Q: The target is ubiquitin-related modifier 1 homolog, from flowering plants: MQLTLEFGGGLELLCDSVKSHNINVDPQDGEEQLTMKNLLSWVRTNVIKERPEMFMKGDSVRPGVLVLVNDTDWELSGQLETVLEEKDNVVFISTLHGG

The starting antibody Fv, numbered sequentially along each chain, is: VH: EVQLVQSGAEVKKPGASVKVSCKASGYTFTRSYMHWVRQAPGQGLEWIGGILIVQDNPFYRRKFQGRVTMTADTSTSTVYMELSSLRSEDTAVYYCARGDIFRPLYFDYWGQGTLVTVSS VL: DVQVTQSPSSLSASVGDRVTITCRSSQSISYLLGDNLLSWYLHKPGKAPQLLIYEASNRESGVPDRFSGSGSGTDFTLTISSLQPEDFATYYCQQTDEESRTFGQGTKVEIK

A: All structures and binding outcomes here are computed, not measured.

Q: Does light G34->I + light L37->V improve on the starting design?

A: Yes, it is a predicted improvement, and both changes carry forward. In CDR-L1, light G34 has no steady contact, whereas isoleucine reaches target loop residue G10, though light L33 loses target G9 and G10. Covering exposed glycine backbone may help, but light 37, which has no steady contact either way, could contribute indirectly.

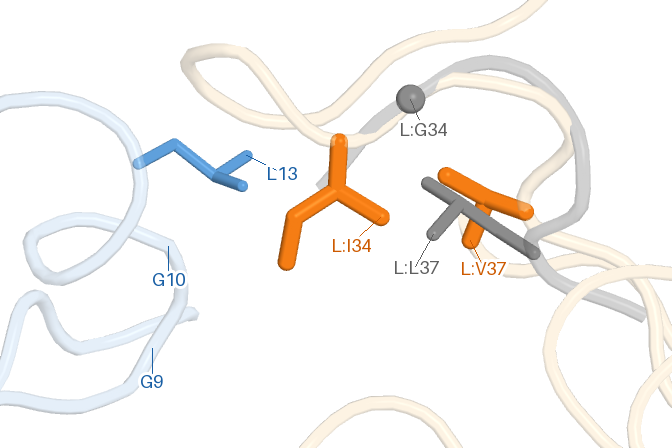
Light G34->I + light L37->V near target G9, G10 and L13, with old side chains gray, new ones orange and target residues blue. In every panel, a dashed line is a polar contact in that particular model; the text goes by what most predictions agree on, which may be fewer bonds.

Q: Does heavy R31->F + light Y31->F do anything to binding?

A: Yes, it weakens predicted binding. Heavy R31 forms salt bridges with target E6 and D71, while phenylalanine only rests against target L68 and D71. Light F31 still meets target S94 and L96 but lacks the tyrosine's hydrogen bonds. Either polar loss could be responsible.

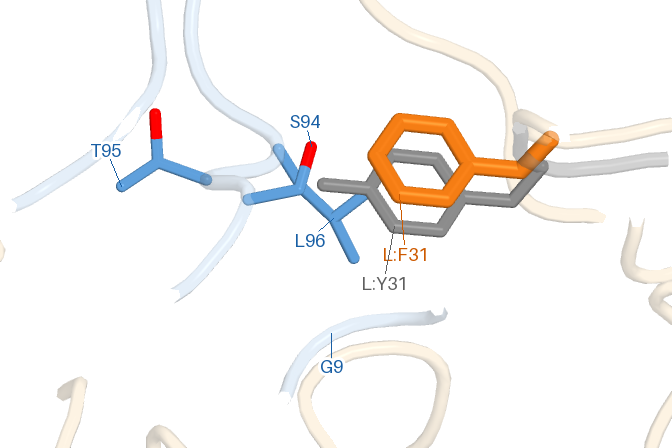
Light Y31->F beside target G9, S94, T95 and L96.

Q: I need something at least as good as the best design so far. Does heavy F102->L + light T96->V + light R101->W clear that bar?

A: Yes, it is predicted to surpass it, and all three changes are kept. Heavy 102, in CDR-H3, stays against target E6 but trades target V91 and I93 for G8. In CDR-L3, light 96 lets go of target L96, while light W101 lies against that leucine without arginine's hydrogen bond to its backbone. An aromatic ring plausibly suits this greasy side chain, though no change is isolated.

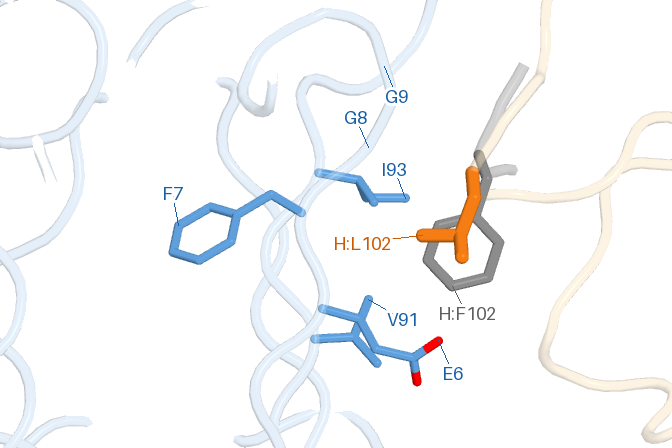
Heavy F102->L among target E6, G8, V91 and I93.

Q: Would one expect heavy N57->E + heavy G99->A + light E99->D to bind less well?

A: No, comparable binding is expected, so the best design so far stands. Neither heavy position steadily engages the target before or after, and light 99 gives up only a glancing touch on target H97.

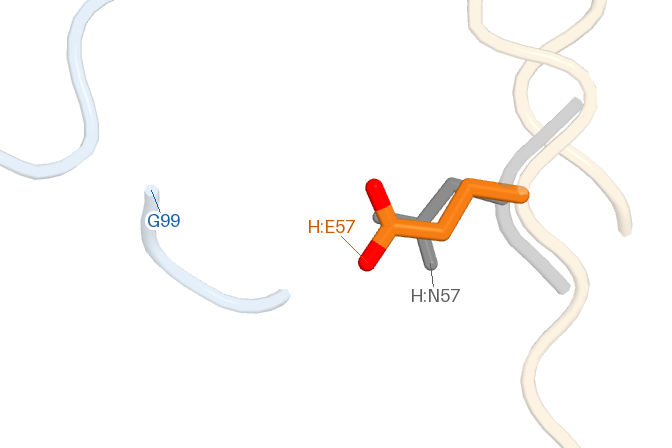
Heavy N57->E near target G99.

Q: After heavy V54->W + light E98->R, is binding more or less avid?

A: Far less avid, by prediction. Heavy V54 sits against target strand residue L68, and light E98 has no steady partner. Tryptophan may be too bulky there, but the variant cannot be placed reliably, so its contacts are unknown.

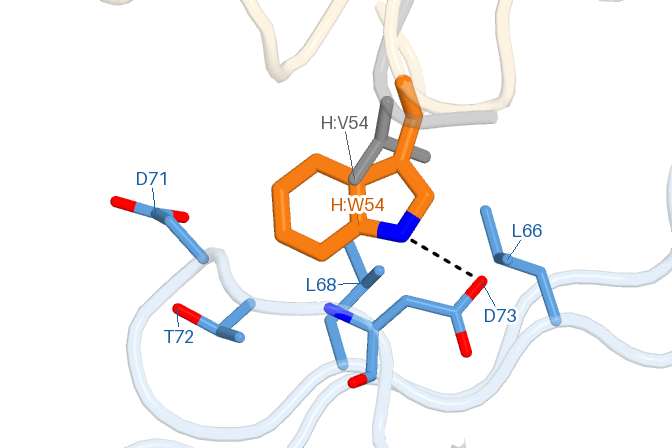
Heavy V54->W with target L66, L68, D71 and D73.

Q: True or false: heavy L102->F + light L32->F would boost affinity.

A: False; predicted affinity stays level, and neither is kept. Heavy F102 regains target V91 and I93, and light 32 shifts from target G9 and L96 toward G10, L11, M54 and R62. Losses nearby, including heavy I101 against target I93, may offset the larger rings' reach.

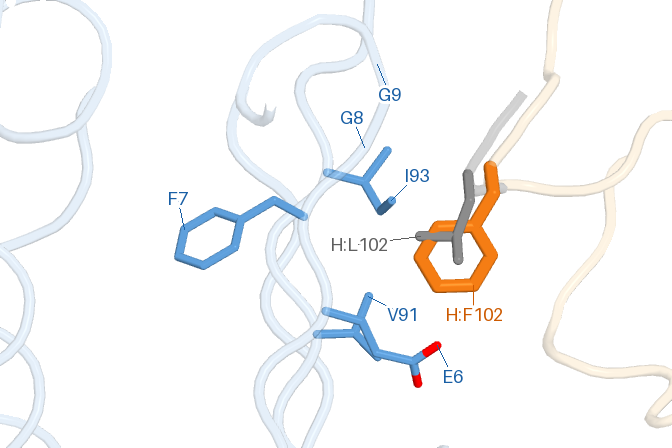
Heavy L102->F among target E6, F7, V91 and I93.

Q: Is heavy R31->K + heavy Y33->N + light L32->W an improvement?

A: No, it is predicted to be a large step backward. The changes replace the arginine pairing with target E6 and D71, the tyrosine hydrogen-bonding to target L96's backbone, and the leucine against target G9, S94 and L96. No dependable structure emerges to show which matters most.

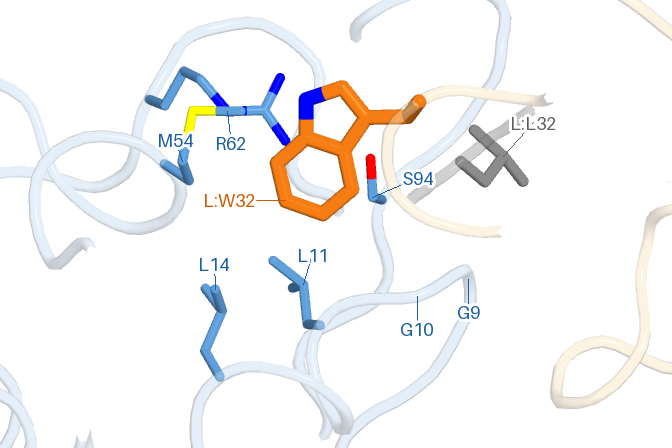
Light L32->W near target G9, G10, M54 and S94.

Q: Does heavy Q55->R + heavy R103->S affect binding at all?

A: Not really; it is modelled as neutral and is not adopted. Heavy 55 stays against target L66 and exchanges a hydrogen bond to target D73 for salt bridges with D73 and E75. Heavy S103 hydrogen-bonds to target K19, which arginine only grazes. The cost of shedding water may cancel these gains.

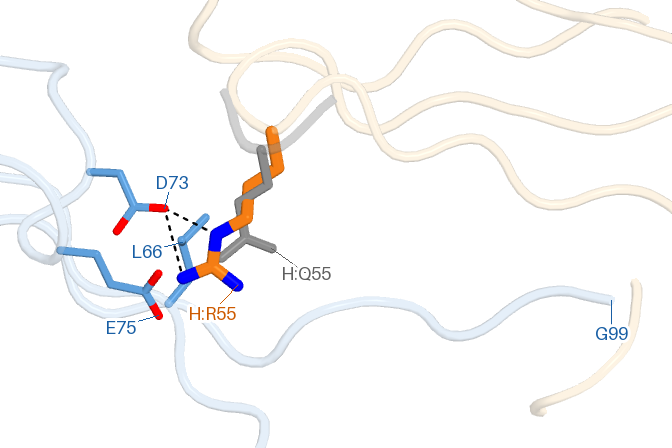
Heavy Q55->R beside target L66, D73 and E75.

Q: Does heavy T30->H + heavy N57->Y + heavy F59->T at least match the best design so far?

A: No, its predicted binding falls short. Heavy F59 leans on target H97, which threonine hardly reaches. Heavy Y57 picks up that histidine, apparently without compensating. Heavy 30 remains marginal at target D71, while heavy T28 loses its contact there.

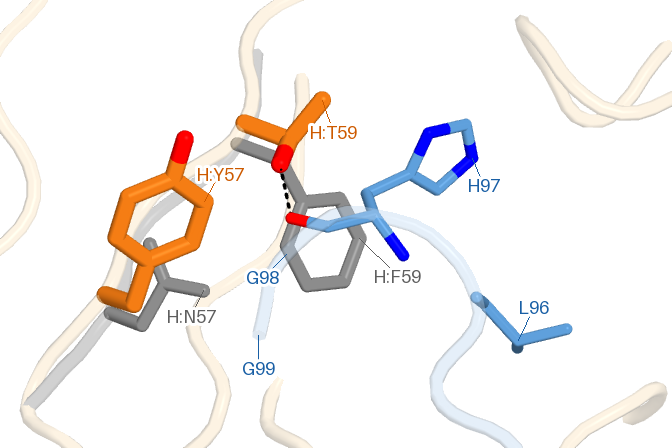
Heavy N57->Y + heavy F59->T near target L96, H97 and G98.

Q: Is weaker binding predicted for heavy T28->Y + heavy L102->D?

A: Yes, much weaker binding is predicted. Heavy L102 covers target E6 and G8, whereas aspartate only skims target G8, G9 and I93. A negative charge beside a glutamate and a hydrophobic strand is the likely problem. Heavy Y28 keeps target D71 and adds a hydrogen bond, but cannot be cleared of blame.

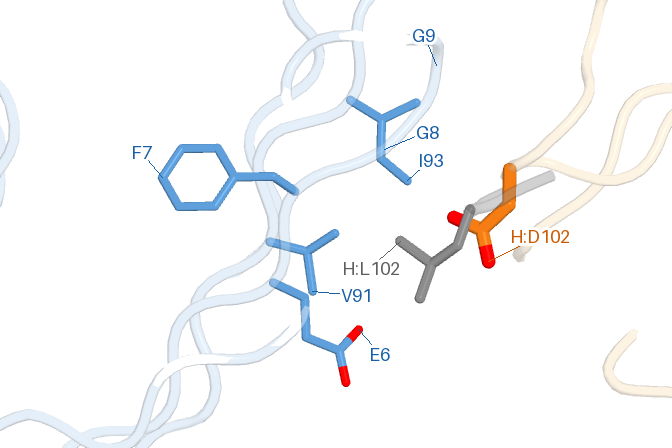
Heavy L102->D among target E6, G8, G9 and I93.

Q: With heavy Q55->R + heavy N57->E + light E60->A, is binding tighter or looser?

A: Apparently neither; modelled binding is unchanged, and nothing carries forward. Heavy R55 again replaces glutamine's hydrogen bond with salt bridges to target D73 and E75, to no evident benefit. The other positions have no lasting contact in either form.

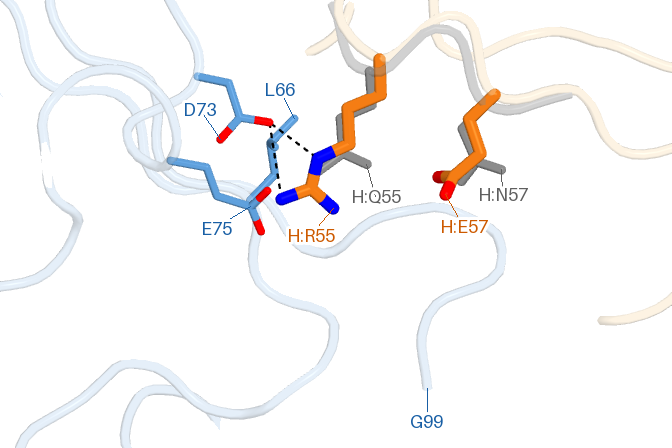
Heavy Q55->R + heavy N57->E near target L66, D73 and E75.

Q: True or false: heavy T28->H + heavy F59->Y + heavy P104->Y would raise affinity.

A: False; predicted affinity goes down. Heavy 104 moves from target G9 and L96 to I93, S94 and T95, and heavy Y33 loses its hold on target L96, hydrogen bond included. Replacing the rigid proline may rearrange this area. Heavy 28 also loosens from target D71, while heavy 59 keeps target H97.

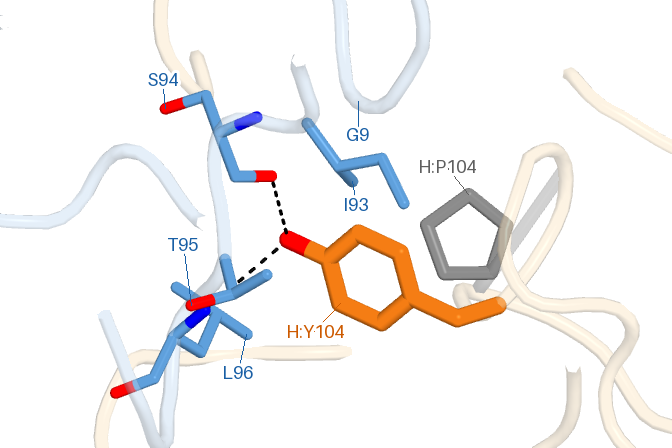
Heavy P104->Y beside target G9, I93, S94, T95 and L96.

Q: Does heavy R31->N + heavy L102->W improve on the best design so far?

A: No, the prediction is a big step backward. Short, neutral heavy N31 loses the salt bridges to target E6 and D71. Heavy W102 keeps leucine's contacts and adds target V91 and I93, so the missing arginine seems the likelier cause, although tryptophan's bulk could contribute.

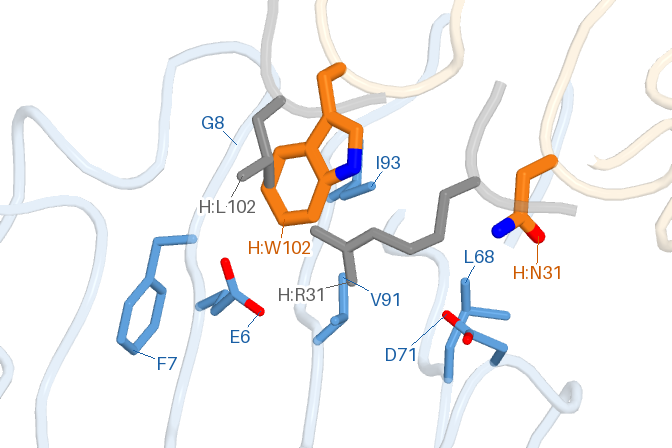
Heavy R31->N + heavy L102->W with target E6, D71, V91 and I93.

Q: Does heavy R103->S + light E99->D make any difference?

A: Not really; predicted binding is level, and neither is retained. Faint contacts become hydrogen bonds, from heavy S103 to target K19 and from light D99 to target H97. Such bonds may merely replace ones made with water.

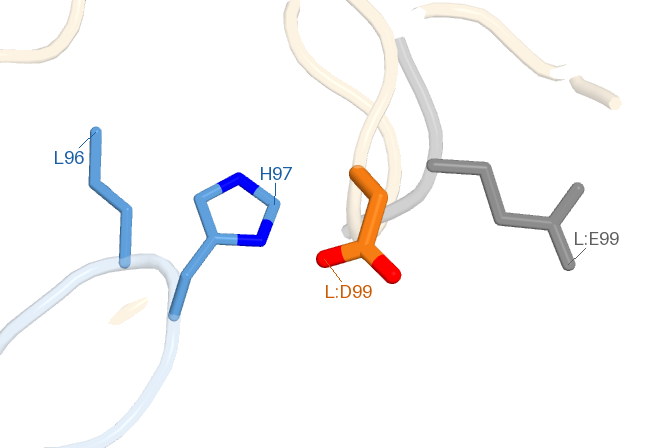
Light E99->D beside target L96 and H97.

Q: Is heavy Q55->R + light L32->G at least as good as the best design so far?

A: Yes, it is predicted to match that design, without replacing it. Heavy R55 again pairs with target D73 and E75, while light G32 gives up target G9, S94 and L96. The leucine seems dispensable here, perhaps because light I34 takes over target G9.

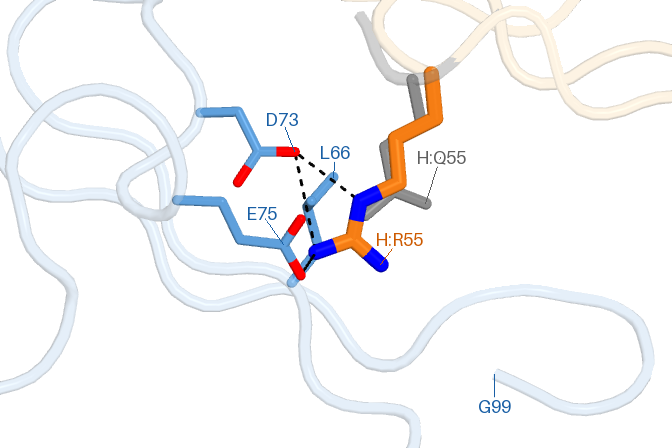
Heavy Q55->R with target L66, D73 and E75.

Q: Should heavy T28->H + heavy R31->H be expected to bind less well?

A: Yes, far weaker binding is predicted. Heavy H28 leaves target D71. Heavy H31 touches target L68 and hydrogen-bonds to D71, but the salt bridges vanish. Histidine, shorter and mostly uncharged, is probably a poor substitute for arginine here.

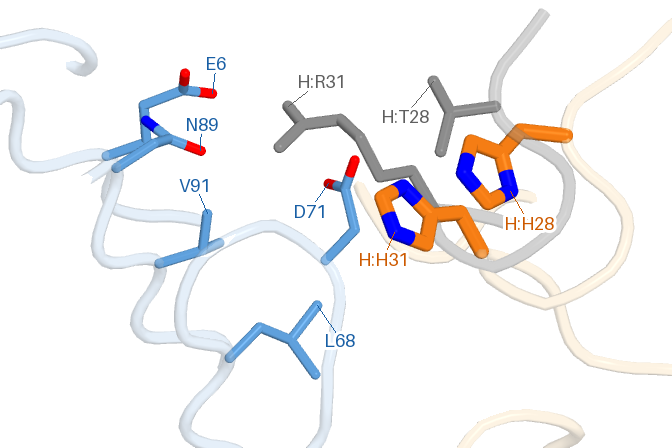
Heavy T28->H + heavy R31->H near target E6, L68 and D71.

Q: Which design comes out best overall?

A: The one with light G34->I + light L37->V + heavy F102->L + light T96->V + light R101->W: VH: EVQLVQSGAEVKKPGASVKVSCKASGYTFTRSYMHWVRQAPGQGLEWIGGILIVQDNPFYRRKFQGRVTMTADTSTSTVYMELSSLRSEDTAVYYCARGDILRPLYFDYWGQGTLVTVSS VL: DVQVTQSPSSLSASVGDRVTITCRSSQSISYLLIDNVLSWYLHKPGKAPQLLIYEASNRESGVPDRFSGSGSGTDFTLTISSLQPEDFATYYCQQVDEESWTFGQGTKVEIK

It is predicted to bind far better than the start, with moderate confidence in its modelled interface.

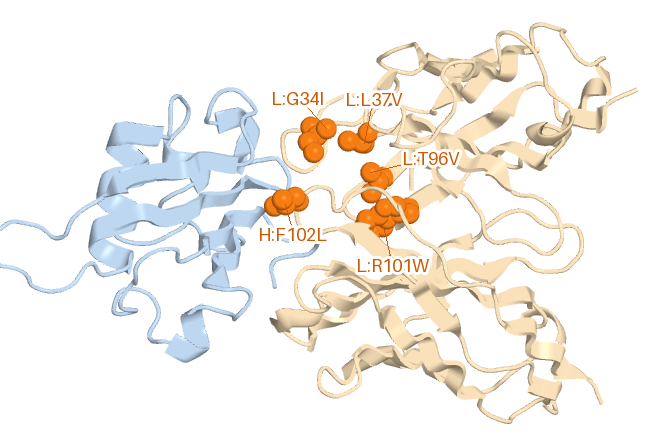
The whole final complex, with the target pale blue, the binder pale orange and side chains that differ from the start as orange spheres.

Q: What does this target want from a binder?

A: The predictions favor arginine at heavy 31, bridging target E6 and D71. Every variant replacing it fares worse, even with lysine, though always alongside other changes. They also favor leucine or phenylalanine at heavy 102 against the target's strands, and hydrophobic cover for target G10, as from light I34. Around target L96 and H97, they favor rings: heavy Y33, F59 and P104, and light W101. Small residues, heavy T28 and V54, appear to suit target D71 and L68 respectively.

Judging from combined changes, the things to avoid are an acid at heavy 102, extra bulk at heavy 28, 54 or 104, and losing the ring at heavy 59. Additional salt bridges to target D73 and E75, or side-chain hydrogen bonds to target K19 and H97, bring no predicted gain.